# Shaping an antibody interface against a DUF551 protein

The target is a DUF551 domain-containing protein, and the sequence used here may cover just one domain of it. Its binding site combines strands and loops, with hydrophobic side chains, several acidic residues and an arginine.

Target sequence: MINRIKLEHILEYARQQRHIGQHCKIPPGDMVEIMEIAMRKAGNSPVTPDGWISCSERMPEKYDFDIWVFSPSRGVLDGLQWDGSMFTDDEYQFVIHDATHWMRKVYPAAPQQDGE

The starting binder is an antibody Fv: VH: QVQLVESGGGVVRPGRSLRLSCAASGFTFSSYDMNWVRQAPGKGLEWVAYISKDGSEKYYRDSVKGRFTISRDDSKNTLYLQMNSLRTEDTAVYYCARDASYKVVAGEANVIINVWGLGTTVTVSS VL: DIVMTQSPLSLSVTPGEPASISCRSSQSLVNDFGNNLLDWYLQKPGHSPQLLIYLASDRLSGVPDRFSGSGSGTEYTLKISRVEAEDVGVYYCMQNLQWPPTFGQGTKLEIK

All structures here are computer models, and every effect on binding is predicted from them rather than measured. Antibody residues carry H: or L: for the heavy or light chain, numbered sequentially along each. Residues without a prefix belong to the target.

At the start, CDR-H3 pairs its backbone with Val76 and Asp78 and lies against Trp68, Leu77, Leu80, Phe94 and Ile96. H:Tyr32 and H:Arg98 meet Asp90 and Glu91, while the light chain mainly engages Arg74, Gln93 and Phe94. Each candidate is made from, and compared with, the template, meaning the best design so far.

## The heavy-chain loops

The first candidate changes H:Tyr102 to Phe in CDR-H3 and is predicted to improve binding. The tyrosine sits among Leu77, Leu80, Phe94 and Ile96 and hydrogen bonds to Arg74. Phenylalanine gives up that bond but keeps the hydrophobic neighbours, and L:Asn35 gains a hydrogen bond to the Ser73 backbone. Burying a hydroxyl in such oily surroundings may cost more than its bond repays. H:Phe102 enters the template.

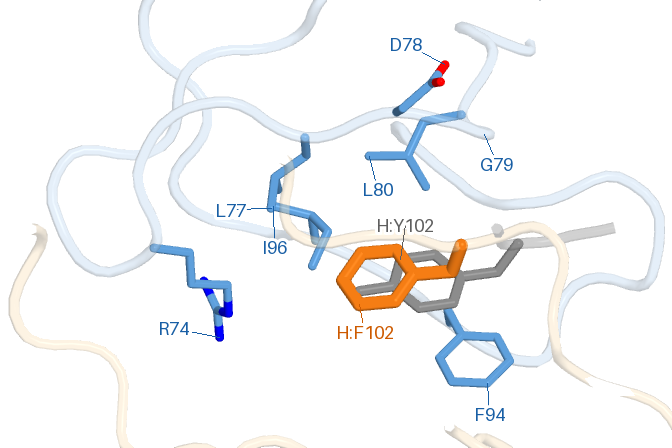
H:Tyr102 to Phe, with the old side chain in gray, the new one in orange, and target residues including Arg74, Leu77, Leu80, Phe94 and Ile96 in blue. Dashes in these pictures mark polar contacts in a single prediction; the description keeps to bonds found in a majority of the models.

Mutating H:Ser52 to Val in CDR-H2 leaves predicted binding about the same. Neither residue makes a lasting contact with the target. The antibody shifts its position and L:Phe33 comes to rest on Met31, with no evident benefit, so the template keeps serine.

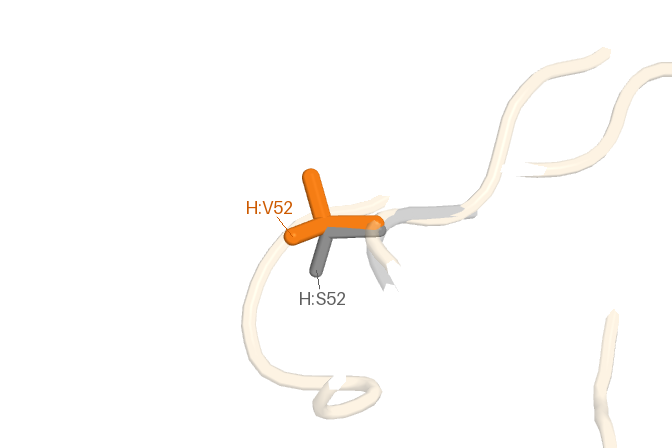
H:Ser52 to Val, with the old binder overlaid on the new pose and no target residue near enough to draw.

Back in CDR-H3, H:Gly107 to Ala is predicted to improve binding. This position has no steady contact before or after, but H:Ser101 gains a hydrogen bond to Asp90. Alanine allows fewer backbone conformations than glycine, so it may steady the loop in a useful shape. The mutation is carried forward.

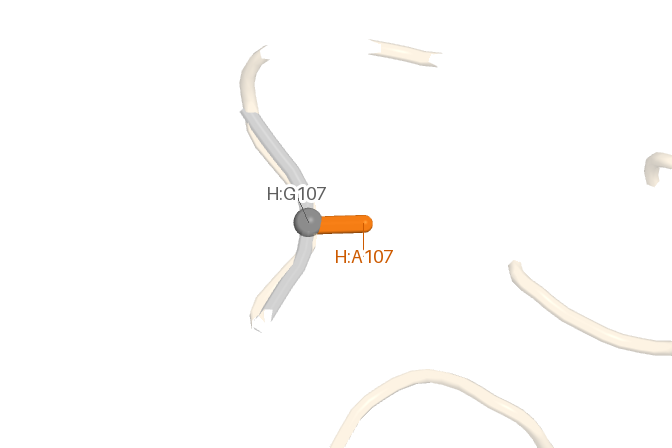
H:Gly107 to Ala, with the old binder overlaid on the new pose and no target residue in drawing range.

Changing H:Phe102 to Leu is predicted to impair binding. Leucine still touches Leu77, Leu80 and Phe94 but no longer reaches Ile96, and the bond from H:Ser101 to Asp90 disappears. Together with the tyrosine result, this suggests that the patch prefers a broad, wholly nonpolar ring. Phenylalanine stays.

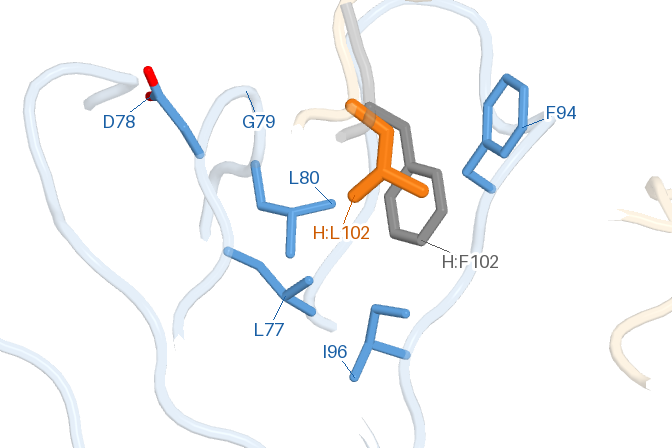
H:Phe102 to Leu among Leu77, Leu80, Phe94 and Ile96.

Next door, H:Lys103 to Phe is predicted to impair binding severely. The lysine's backbone hydrogen bonds to that of Asp78, whereas the mutant cannot be placed reliably on the target, so its contacts are unknown. A bulky ring may disturb the backbone pairing, or the positive charge may matter near this acidic surface. The template retains lysine.

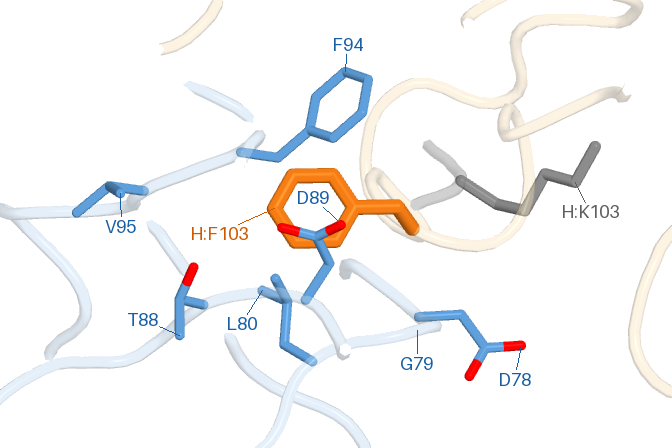
H:Lys103 to Phe, overlaid on the template's pose near Asp78, Gly79, Leu80 and Asp89.

## The light-chain framework and CDR-L3

The framework mutation L:Tyr54 to Glu is predicted to impair binding greatly. Tyrosine rests against Phe94, and with glutamate the model finds no dependable arrangement of the complex. A likely reason is that a charged group, which favors water, replaces a ring beside a hydrophobic side chain. The candidate is set aside.

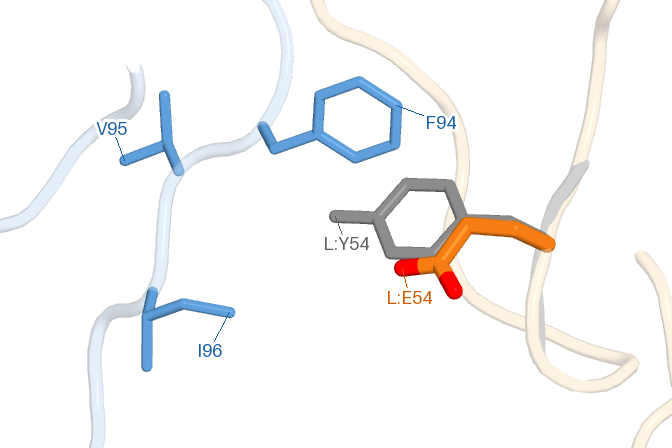
L:Tyr54 to Glu, overlaid on the template's pose beside Phe94, Val95 and Ile96.

In CDR-L3, L:Leu97 to Ser is predicted to improve binding. Neither residue touches the target consistently, and L:Asn35 loses its bond to the Ser73 backbone, so the contacts do not explain the gain. Serine joins the template.

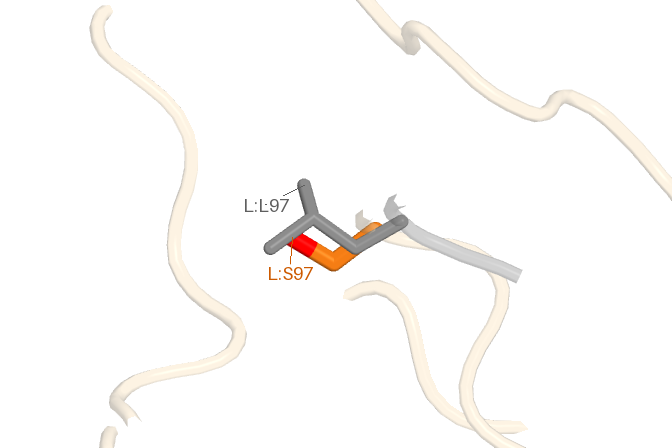
L:Leu97 to Ser, with no target residue close enough to show.

## The acidic loop and the Arg74 region

A candidate combining H:Tyr32 to Arg, H:Ile112 to Leu and L:Leu37 to Phe is predicted to improve binding. In CDR-H1, the tyrosine's hydrogen bond to Asp90 gives way to salt bridges from arginine to Asp90 and Glu91. H:Leu112 lies against Phe94 as isoleucine does, and neither residue at L:37 has a steady target contact. Matching the acidic loop with a positive charge is a plausible explanation, although no mutation is tested alone. All three pass into the template.

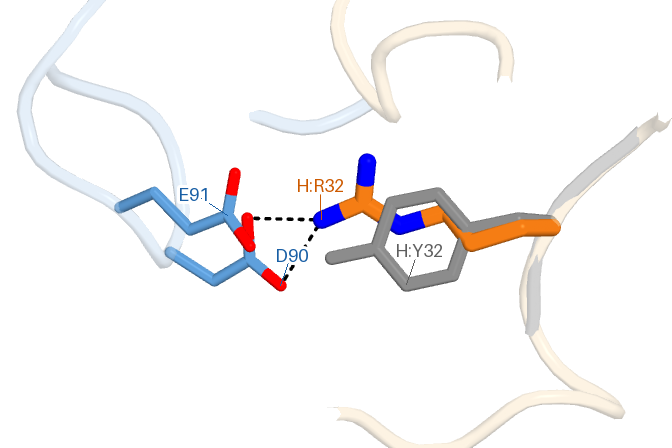
H:Tyr32 to Arg beside Asp90 and Glu91, with the old binder overlaid on the new pose.

Together, H:Glu108 to Gln, L:Asn35 to Tyr and L:Leu55 to Trp are predicted to impair binding sharply. H:Gln108 touches Gln22 and His23 and bonds to the Gln22 backbone, where glutamate has no steady partner. L:Tyr35 spreads over Ser73, Arg74 and Gly75, bonding to the backbone of Gly75 instead of Arg74. L:Trp55 keeps leucine's contact with Arg74, adds a hydrogen bond to it through its own backbone, and reaches Leu77 and Ile96.

Meanwhile the antibody shifts. H:Phe102 gains Gly79 and L:Tyr54 bonds to the Val95 backbone, but H:Phe102 loses Leu77 and Ile96, and H:Val105 loses Leu77. The larger light-chain residues may be displacing CDR-H3 from its hydrophobic patch. None of these mutations is kept.

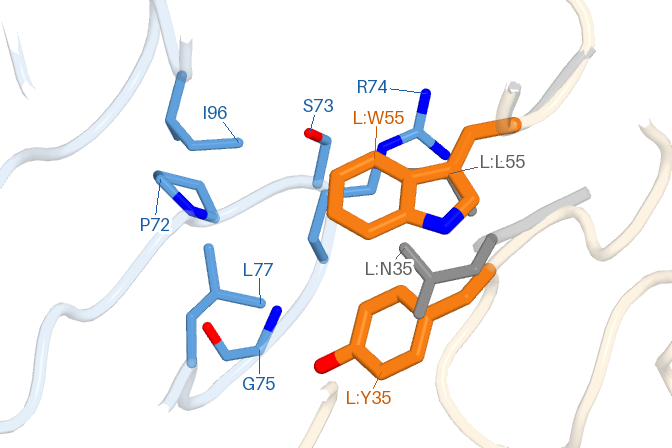
L:Asn35 to Tyr and L:Leu55 to Trp near Ser73, Arg74, Gly75, Leu77 and Ile96, with the old binder overlaid on the new pose.

## Around Gln93, Phe94 and Arg74

In CDR-L2, L:Leu60 to Phe is predicted to impair binding. Both side chains lie against Gln93 and Phe94. L:Asn35 gains a packing contact with Arg74, but the backbone hydrogen bond between L:Ser61 and Gln93 is lost, suggesting that the ring crowds this close approach. Leucine remains.

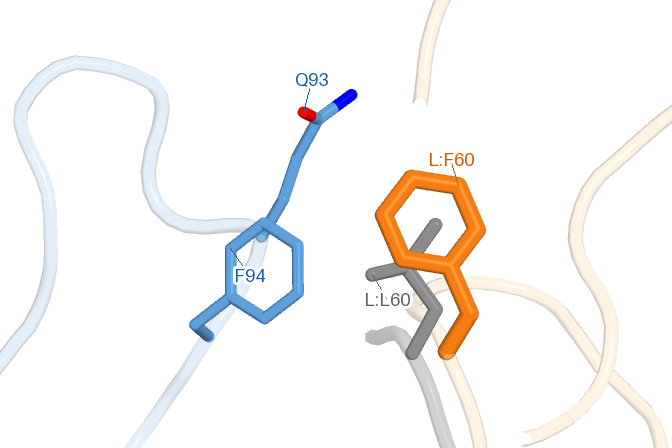
L:Leu60 to Phe against Gln93 and Phe94.

The combination of H:Ser101 to Arg, H:Lys103 to Ile and L:Leu60 to Asn is predicted to impair binding severely. H:Arg101 replaces a hydrogen bond to Asp90 with a salt bridge and touches Phe65 and Gly79, while H:Ile103 preserves the backbone bond to Asp78. L:Asn60, however, only grazes Gln93 and Phe94. Again L:Ser61 loses its backbone bond and L:Asn35 settles against Arg74. Poorer hydrophobic cover may contribute, but the effects cannot be separated. The template is unchanged.

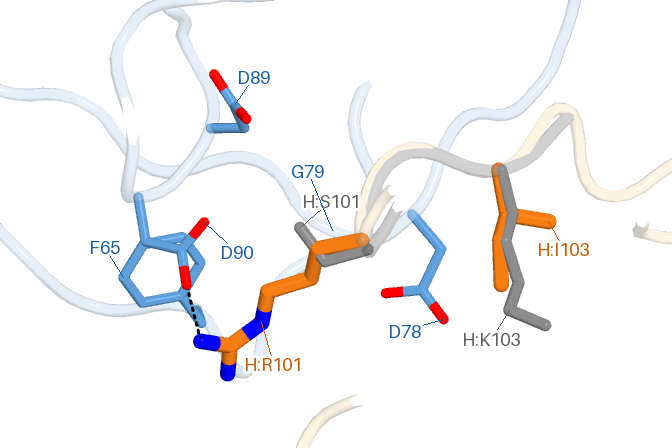
H:Ser101 to Arg and H:Lys103 to Ile near Phe65, Asp78, Gly79 and Asp90.

On its own, L:Asn35 to Trp in CDR-L1 is predicted to impair binding greatly. Tryptophan retains a hydrogen bond to the Arg74 backbone and adds packing against Ser73, Arg74 and Gly75, so the contacts alone do not explain the drop. A large ring may fit here only with strain, which would also agree with the candidate containing L:Tyr35. Asparagine stays.

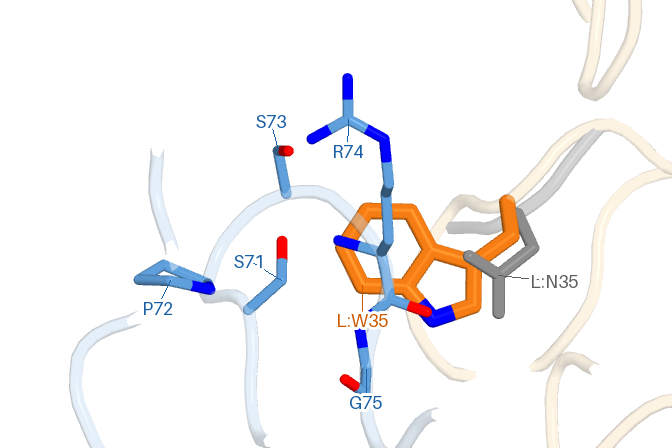
L:Asn35 to Trp beside Ser73, Arg74 and Gly75, with the old binder overlaid on the new pose.

With L:Tyr54 to Phe, predicted binding is essentially unchanged. The ring still meets Phe94, and L:Asn35 adds packing against Arg74. Set beside the glutamate result, this implies that the ring matters more than its hydroxyl. The template keeps tyrosine.

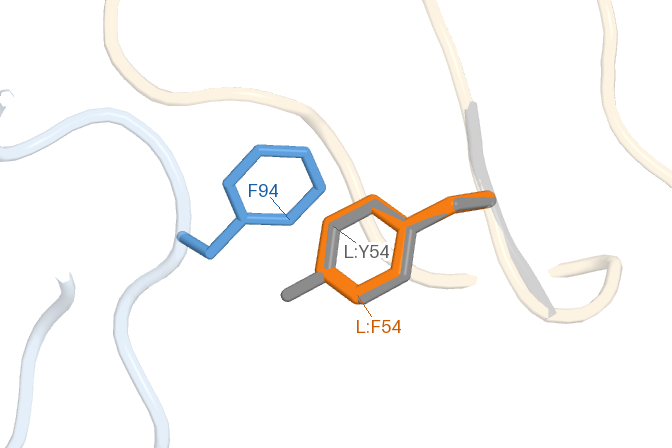
L:Tyr54 to Phe next to Phe94, with the old binder overlaid on the new pose.

A candidate carrying H:Arg32 to Tyr, L:Leu55 to Ile and L:Ser61 to Arg is predicted to impair binding. H:Tyr32 offers only a hydrogen bond to Asp90 in place of the salt bridges, and L:Ile55 scarcely reaches Arg74, which leucine rests against. L:Arg61 preserves serine's contacts with Gln93, and also touches Tyr92 and bonds to its backbone. The losses appear to outweigh these additions, though no single mutation can be blamed. None is adopted.

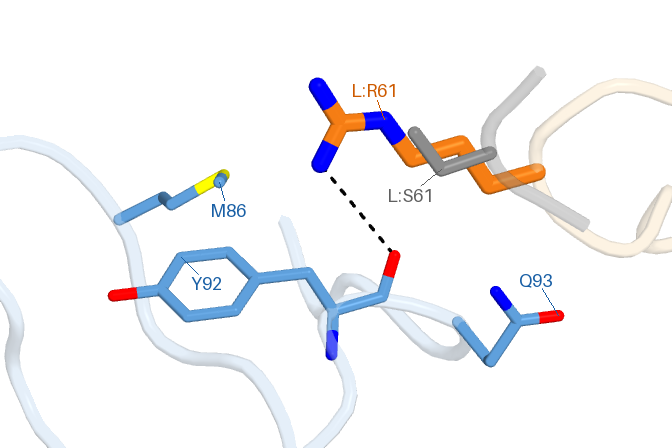
L:Ser61 to Arg near Met86, Tyr92 and Gln93.

Mutating L:Leu60 to Tyr is predicted to impair binding. Contact with Gln93 and Phe94 persists and L:Asn35 gains packing against Arg74, but H:Asn114 loses its hydrogen bond to Gln93. As with phenylalanine, a ring here seems to unsettle neighbouring bonds to Gln93. Leucine is retained.

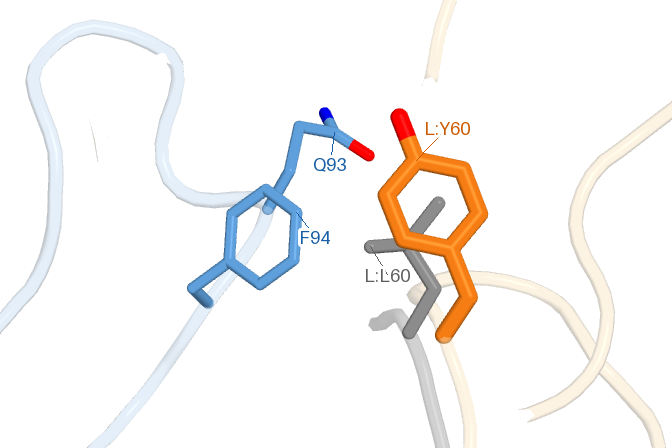
L:Leu60 to Tyr against Gln93 and Phe94.

## The interface as a whole

The best design carries H:Tyr32 to Arg, H:Tyr102 to Phe, H:Gly107 to Ala, H:Ile112 to Leu, L:Leu37 to Phe and L:Leu97 to Ser. Together they are predicted to improve binding greatly over the start, and the interface is modelled with confidence.

Its sequence is: VH: QVQLVESGGGVVRPGRSLRLSCAASGFTFSSRDMNWVRQAPGKGLEWVAYISKDGSEKYYRDSVKGRFTISRDDSKNTLYLQMNSLRTEDTAVYYCARDASFKVVAAEANVLINVWGLGTTVTVSS VL: DIVMTQSPLSLSVTPGEPASISCRSSQSLVNDFGNNFLDWYLQKPGHSPQLLIYLASDRLSGVPDRFSGSGSGTEYTLKISRVEAEDVGVYYCMQNSQWPPTFGQGTKLEIK

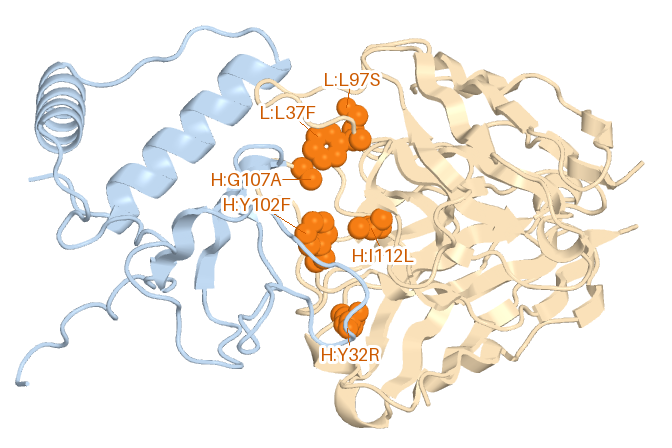
The whole final complex, with the target in pale blue, the binder in pale orange and side chains that differ from the start as orange spheres.

The predictions favor a binder that covers the target's hydrophobic patch with well-sized nonpolar side chains: phenylalanine at H:102, an aromatic ring at L:54 and leucine at L:60. Around these, the best design keeps backbone pairing through H:Lys103, H:Val105 and L:Ser61. It also matches charges, with H:Arg32 and H:Arg98 facing the acidic loop and L:Asp58 facing Arg74. Away from direct contact, alanine is favored at H:107 and serine at L:97.

The predictions argue against large rings at L:35, L:60 and H:103, against glutamate at L:54, and against accepting new peripheral contacts at the expense of CDR-H3's fit on Leu77 and Ile96.